# Fitting a minibinder to an HU family DNA-binding protein

A phenylalanine on one of the target's strands lies among other hydrophobic side chains, where two helices of the starting binder meet it. The target is an HU family DNA-binding protein from Methylobacteriaceae, and the binder has 66 residues in three helices and a tail.

Target sequence: MTKNELASAVAKQAGVTKAVAQSVIDALGDQINVTVRKGEEAVLPGVGRFSRKQRDARVGRNPRTGETVQIASKRVVAFKAAKEFRDAVA

Starting binder: MNIVDAVAKQLREKGVPPSASEVLREVKAVFEEAARSAKSSSIKSIAAALLALFAGNSDEEEDEEE

In silico complex, binder last:
């Protein structure tokens, strides 16, 4: 699903113009990204939250050879659904 | 941080005049429609679709031009 297709469906569902729906979708993406890049949680009441997690650098081991392996730290994005949203989609 | 308030502020600055309550309804509609388009109704599939829309996988698809 593209953002344009999403905007059309949202406009029909919410009773707004496609232009307004597109503006909401764009602003939503911008604010989620800005918030997550700051290291804060992007909270959407009744939906859930997006957060950035830092996976710390660690040392692993190759079980075949016994050699140590350096595993770099990594930033990932996580979504935790609110119970209202989980209930709505079940 | 409550993203609904941030979205409403950004839209107001751009001259788009939704009320705060209208923004909340539209945000919920966005997420409900995205969930409806997921491959399955499982939370994992829906989370993947939302992450693709807002958190980065769409960049890979947008840059595809061959």
């Amino acid at each position: 699903m593209t953002k344009n297709e999403l905007a059309s469906a949202v406009a029909k569902q919410a009773g707004v113009t496609k232009a307004v729906a597109q503006s909401v979708i764009d602003a939503l993406g911008d604010q989620i990204n800005v918030t997550v890049r700051k290291g804060e949680e992007a909270v959407l009441p009744g939906v859930g939250r997006f957060s950035r997690k830092q996976r710390d650098a660690r040392v692993g081991r190759n079980p075949r050879t016994g050699e140590t392996v350096q595993i770099a730290s990594k930033r990932v994005v996580a979504f935790k659904a609110a119970k209202e949203f989980r209930d709505a989609v079940a | 941080m409550n993203i609904v308030d941030a979205v409403a502020k950004q839209l107001r600055e751009k001259g788009v005049p939704p009320s705060a309550s209208e923004v909340l309804r539209e945000v919920k509609a966005v997420f409900e429609e995205a969930a409806r388009s997921a491959k399955s109704s499982s939370i994992k599939s829906i989370a993947a679709a939302l992450l693709a829309l807002f958190a980065g996988n769409s960049d890979e698809e947008e840059d595809e031009e061959e």

All structures and outcomes here are computed predictions, untested by experiment. Each variant is made from, and compared with, the best design so far, called the reference. Replacements are always in the binder.

## Asparagine 2 to glutamine, glutamine 10 to aspartate, alanine 34 to glycine, leucine 53 to tyrosine

Asn2 rests on target Pro45, and Gln10 hydrogen-bonds to target Asp30 and Gln31. Ala34 and Leu53 graze target Leu6. Is this variant predicted to at least equal the reference?

Prediction: No, it falls far short, with no reliable placement on the target. Charge repulsion from target Asp30 or a helix loosened by glycine could contribute, but neither is isolated.

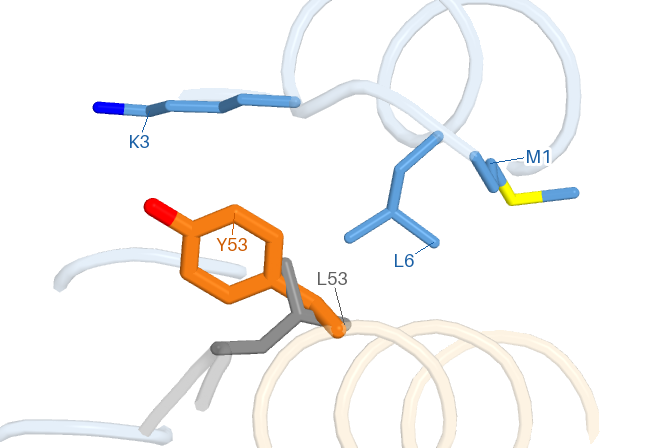
Leucine 53 to tyrosine near target Met1, Lys3 and Leu6, with the old side chain gray, the new orange and the target blue. In every panel, a dashed line is a polar contact in that particular model; the text goes by what most predictions agree on, which may be fewer bonds.

## Valine 7 to isoleucine

Val7, in the first helix, sits against target Ala27, Leu28 and Gln31. Does the variant retain less predicted affinity?

Prediction: Yes, much less, and its position becomes uncertain. The space may be too tight for an extra carbon.

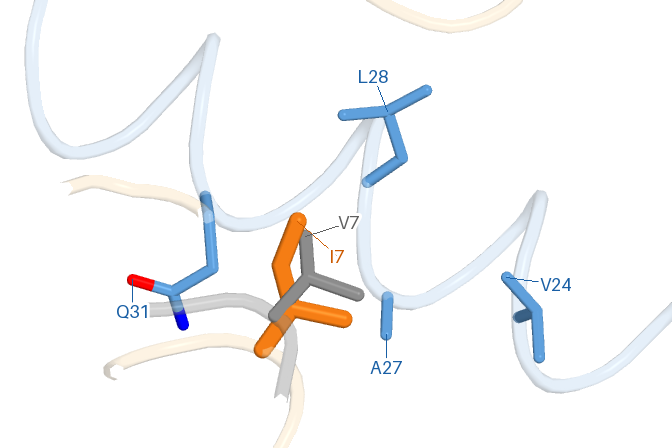
Valine 7 to isoleucine beside target Val24, Ala27, Leu28 and Gln31.

## Asparagine 2 to threonine, valine 27 to threonine, alanine 34 to glycine

Asn2 meets target Pro45, while second-helix Val27 touches target Leu28 and Ala34 brushes target Leu6. Which way does modelled binding move?

Prediction: Sharply downward, leaving no trustworthy complex. Gly34 recurs from the first variant, but so does the loss of Asn2, so the cause stays open.

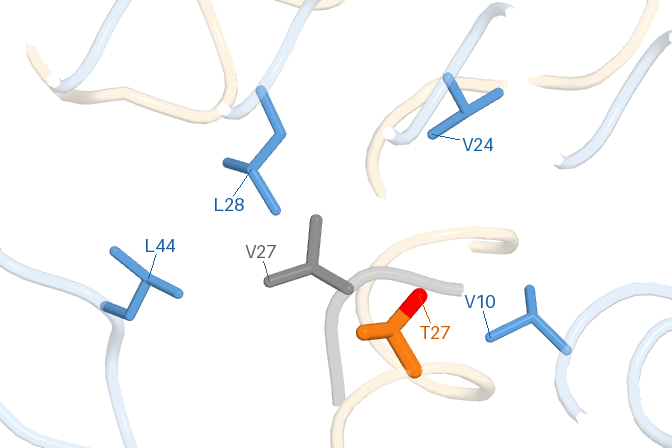
Valine 27 to threonine with target Val10, Val24, Leu28 and Leu44.

## Valine 30 to methionine

Val30 nestles among target Val10, Ile25 and Leu28. Is methionine expected to do at least as well?

Prediction: No, it does far worse, with no convincing binding arrangement. The longer side chain probably crowds a pocket suited to valine.

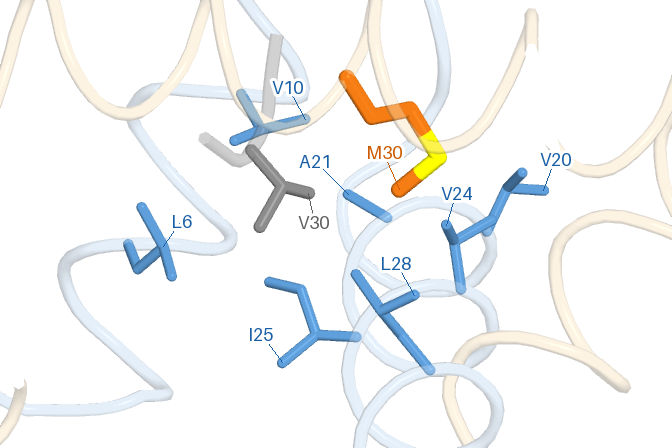
Valine 30 to methionine, laid onto the earlier design's pose, among target Leu6, Val10, Val24, Ile25 and Leu28.

## Proline 18 to leucine

Pro18, in the loop after the first helix, has no lasting target contact. Does the variant lose predicted affinity?

Prediction: No, it gains, and becomes the reference. Leu18 only skims target Val20 and Val24, while binder Val27 reaches target Leu44. Such light contact explains little; a freer loop may let the helices settle differently.

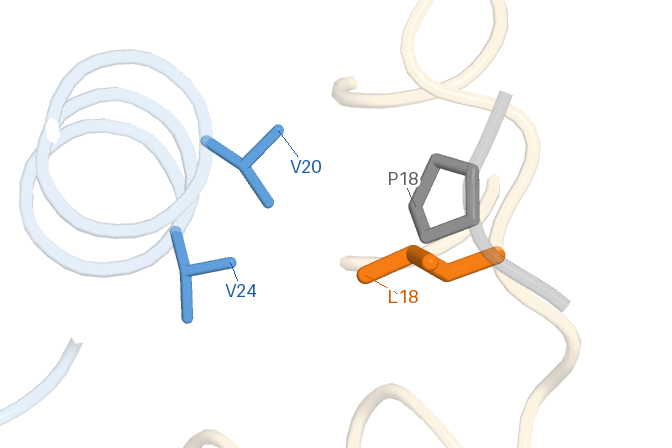
Proline 18 to leucine near target Val20 and Val24.

## Valine 27 to threonine

Val27 now lies against target Leu28 and Leu44. In which direction does computed binding change?

Prediction: Neither, to any clear degree, so the reference stays. Threonine keeps both contacts, probably because its shape resembles valine's. This casts suspicion on its companions in the earlier variant, though that reference was different.

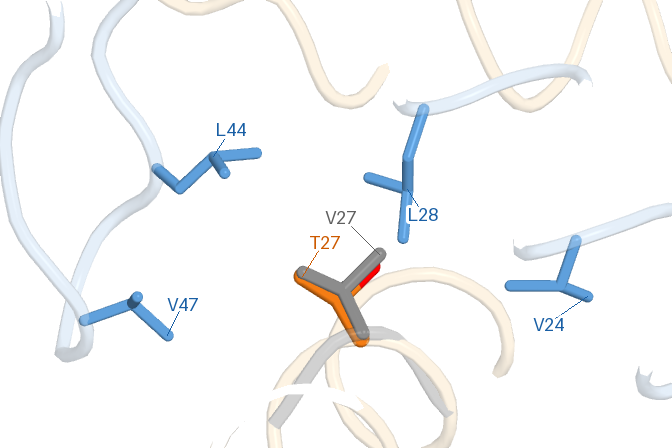
Valine 27 to threonine among target Val24, Leu28, Leu44 and Val47.

## Asparagine 2 to valine, valine 27 to methionine, glutamate 66 to threonine

Asn2 touches target Pro45, Val27 meets target Leu28 and Leu44, and terminal Glu66 grazes target Lys80. Does the variant reach the reference's predicted level?

Prediction: No, it falls short. Val2 adds target Val43, Met27 keeps the same partners, and Thr66 makes no lasting contact. Binder Ile3 loses target Thr35, so added bulk may shift the first helix.

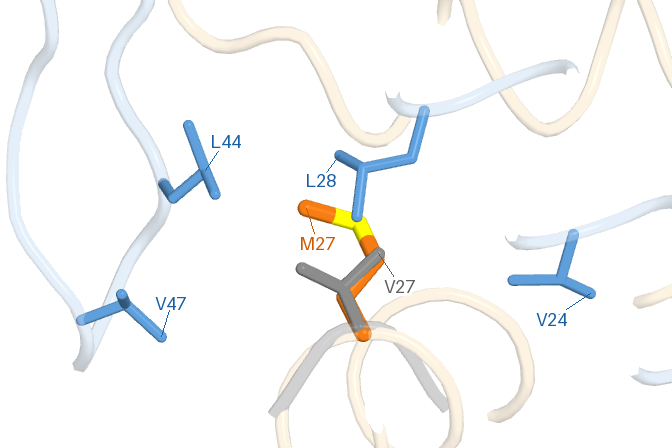
Valine 27 to methionine among target Val24, Leu28, Leu44 and Val47.

## Asparagine 2 to alanine, leucine 24 to phenylalanine, glutamate 64 to asparagine

Asn2 and Leu24 both lean on target Pro45, and Glu64 forms a salt bridge with target Lys53. Is predicted affinity lower in this variant?

Prediction: Yes, far lower, with no dependable placement. Crowding at Pro45 and the missing charge are both plausible causes.

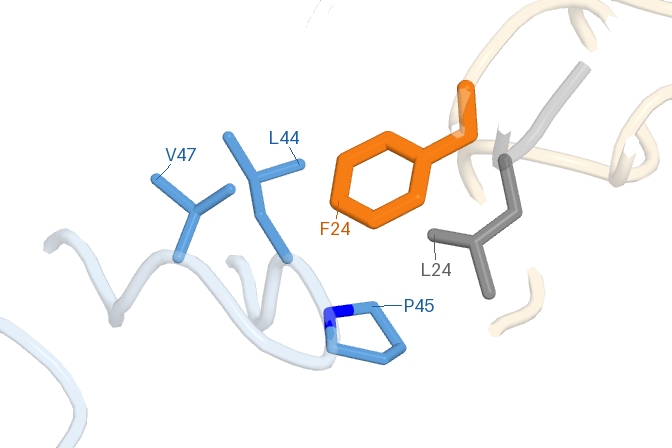
Leucine 24 to phenylalanine beside target Leu44, Pro45 and Val47.

## Glutamate 26 to leucine, serine 37 to methionine, glutamate 62 to phenylalanine

In the second helix, Glu26 lies against target Val16 and Val24, and Ser37 touches target Met1. Glu62, in the tail, has no settled partner. Which way does modelled binding go?

Prediction: Upward, and this becomes the reference. Leu26 keeps both valines, Met37 extends to target Glu5 and Leu6, and Phe62 covers target Val77 and Ala78. Each puts a hydrophobic side chain on largely nonpolar surface, which likely helps, though their shares are unknown.

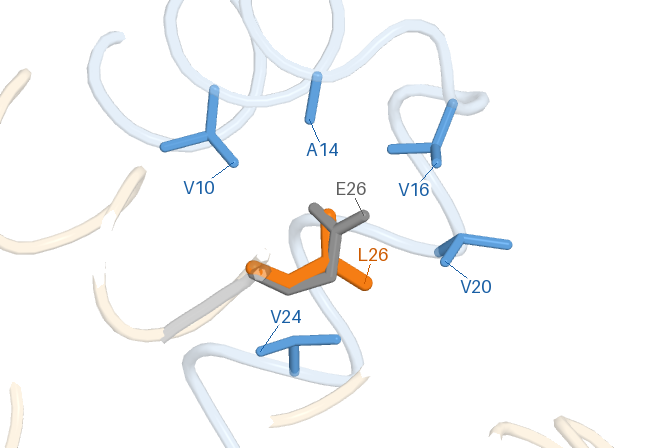
Glutamate 26 to leucine near target Val10, Ala14, Val16, Val20 and Val24.

## Alanine 48 to asparagine

Ala48, in the third helix, makes no regular contact with the target. Is the variant expected to hold its own?

Prediction: Yes, it roughly matches the reference, which stays. Asn48 also lies clear of the target, presumably explaining the indifference.

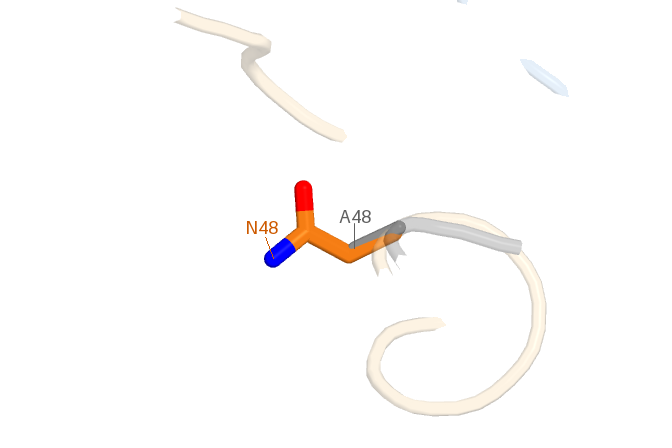
Alanine 48 to asparagine, with no target residue close enough to draw.

## Isoleucine 43 to proline, leucine 51 to phenylalanine, phenylalanine 54 to methionine, glutamate 66 to glutamine

Along the third helix, Ile43 contacts target Phe79, Ala81, Phe85 and Arg86; Leu51 meets target Phe50 and Val77; and Phe54 covers target Leu28, Gly29 and Ile32. Glu66 is free. Does the variant keep less predicted affinity?

Prediction: No, it holds more and becomes the reference. On the target, Pro43 trades Phe79 for Val89, Phe51 trades Phe50 for Ile32, and Met54 trades Ile32 for Ile25. Gln66 stays free. Redistributing bulk may improve the fit, and proline is often tolerated near a helix's start, but no replacement can be credited alone.

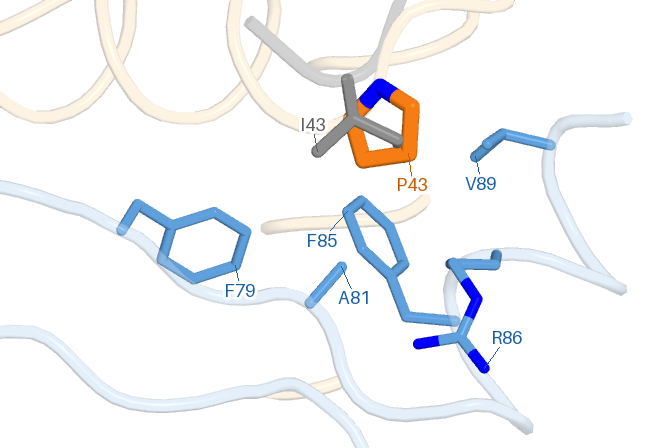
Isoleucine 43 to proline against target Phe79, Ala81, Phe85, Arg86 and Val89.

## Methionine 1 to tyrosine, alanine 49 to aspartate, leucine 53 to phenylalanine

The binder's Met1 makes backbone hydrogen bonds with target Glu41 and Val43. Ala49 grazes the target's Met1, and Leu53 rests on target Met1, Thr2 and Lys3. How does computed binding shift?

Prediction: Downward, so the reference stays. Tyr1 preserves the backbone bonds, Asp49 still only brushes the target, and Phe53 exchanges target Thr2 for Leu6. Binder Glu33 loses its hydrogen bond to target Gln13. The charge or the ring may fit poorly near the target's N-terminus, but the contacts do not settle it.

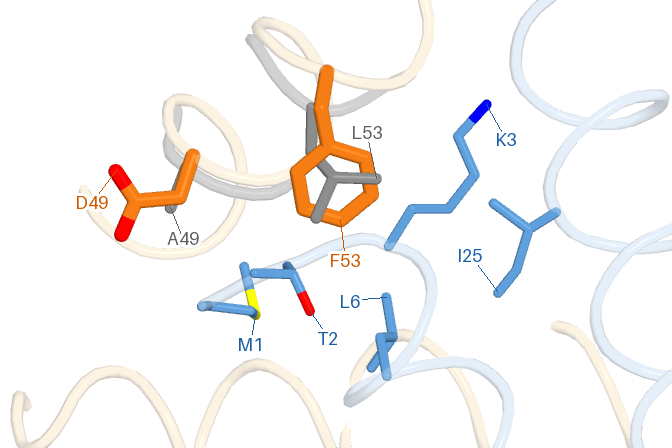
Leucine 53 to phenylalanine and alanine 49 to aspartate near target Met1, Thr2, Lys3, Leu6 and Ile25.

## Valine 27 to threonine

In the current reference, Val27 still touches target Leu28 and Leu44. Is threonine predicted to be at least as good here?

Prediction: Yes, about equal, and valine is retained. Both contacts survive, again suggesting that shape matters more here than a hydroxyl group.

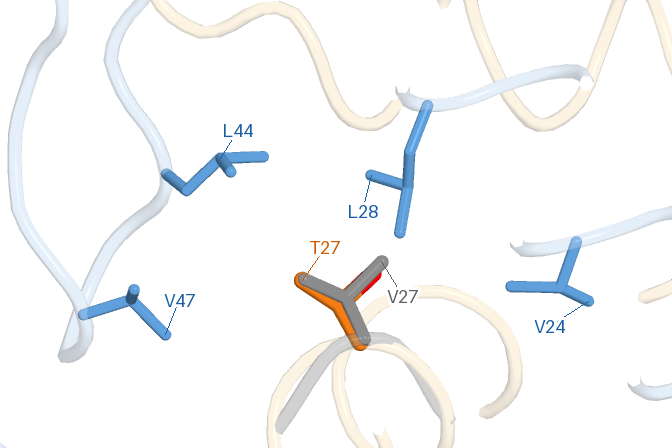
Valine 27 to threonine beside target Val24, Leu28, Leu44 and Val47.

## Glutamine 10 to arginine, alanine 38 to methionine, alanine 48 to asparagine

Gln10 lies on target Ala27 and hydrogen-bonds to target Asp30 and Gln31. Neither alanine has a regular partner. Does expected affinity drop?

Prediction: No, it rises, giving a new reference. Arg10 keeps the bond to Gln31 and places positive charge near Asp30, though without a hydrogen bond to it. Met38 reaches target Met1. Asn48 remains free and was neutral alone, so the other replacements probably account for the gain.

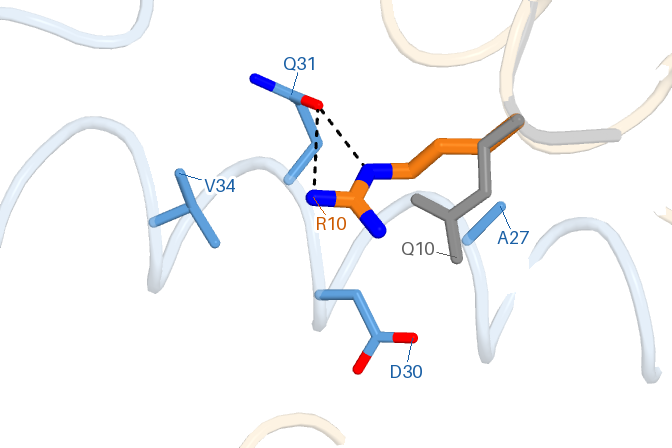
Glutamine 10 to arginine beside target Ala27, Asp30, Gln31 and Val34.

## Valine 4 to leucine, alanine 6 to arginine, glutamate 60 to isoleucine

Val4 skims target Leu44 and Pro45, and Ala6 touches target Gln31. In the tail, Glu60 contacts target Val77 and forms a salt bridge with target Arg52. Which direction does modelled binding take?

Prediction: Upward, and the variant becomes the reference. Leu4 settles on Pro45, Arg6 hydrogen-bonds to target Gln31 and Thr35, and Ile60 covers target Val76 and Val77. Binder Asp59 pairs with target Arg37. Together these apparently outweigh losing the Arg52 bridge and binder Met1's backbone bonds.

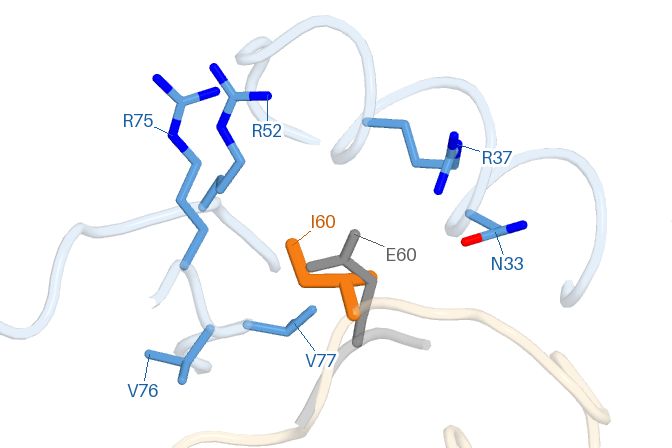
Glutamate 60 to isoleucine among target Asn33, Arg37, Arg52, Arg75, Val76 and Val77.

## Leucine 11 to methionine, leucine 26 to methionine, alanine 29 to glutamate, alanine 35 to glycine

Leu11 meets target Ser23, Val24 and Ala27, and Leu26 meets target Val16 and Val24. Ala29 brushes target Val10, Gln13 and Ala14, while Ala35 touches target Val89. Does the variant meet the reference's predicted standard?

Prediction: Yes, it roughly matches it, and the reference stays. Met26 adds target Ala21 and Glu29 rests on Gln13, while Met11 loses Ala27 and Gly35 loses Val89. Gains and losses may cancel.

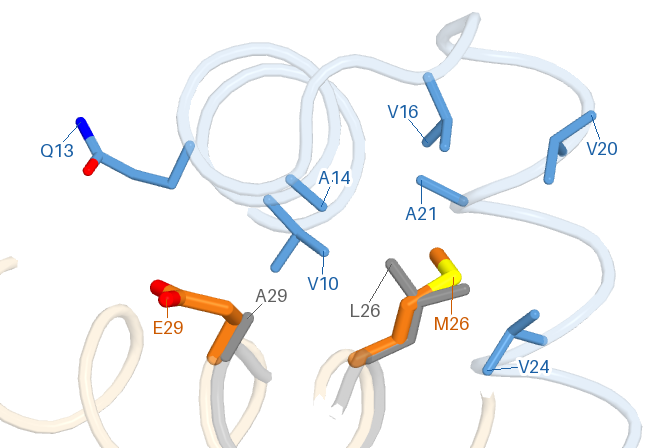
Leucine 26 to methionine and alanine 29 to glutamate near target Val10, Gln13, Ala14, Val16, Val20, Ala21 and Val24.

## What the predictions favor

The best design is the reference that adds Leu4, Arg6 and Ile60. It is predicted to bind far better than the start, with a confidently modelled interface.

Best binder: MNILDRVAKRLREKGVPLSASEVLRLVKAVFEEAARMMKSSSPKSIANALFALMAGNSDIEFDEEQ

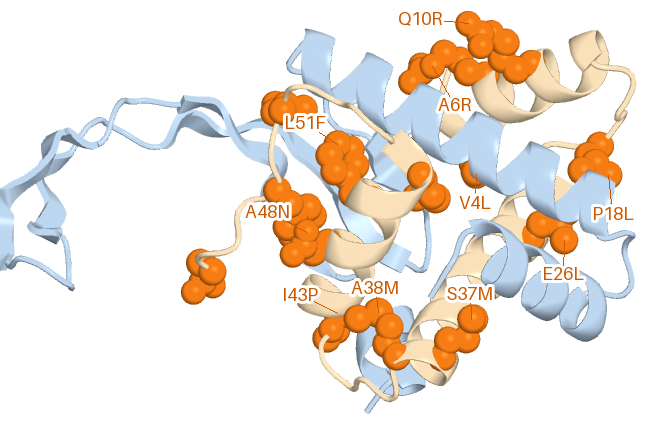
The final complex, target pale blue and binder pale orange, with side chains that differ from the start as orange spheres.

The predictions favor broad hydrophobic coverage. Binder Phe31 meets target Leu44, Val47, Phe50 and Phe85. Pro43, Ile46, Ala47, Phe51 and Met54 line the third helix's contact face, and Ile60 and Phe62 cover the strand around target Val77. Leucine or methionine suits position 26, facing target Val16 and Val24, and methionines at 37 and 38 reach target Met1. Most of these choices are supported only in combination.

Polar partners complete the modelled interface: binder Arg6 bonds to target Gln31 and Thr35, and acidic tail residues pair with target Arg37, Lys53, Arg55 and Lys74.

Compact valines are favored at binder positions 7 and 30, and valine or threonine at 27. The clearest replacements to avoid are isoleucine at 7 and methionine at 30, each sharply unfavorable alone in the starting design. Replacing Asn2, glycine at 34 and aromatic rings at 24 or 53 also warrant caution, although they appear only alongside other changes.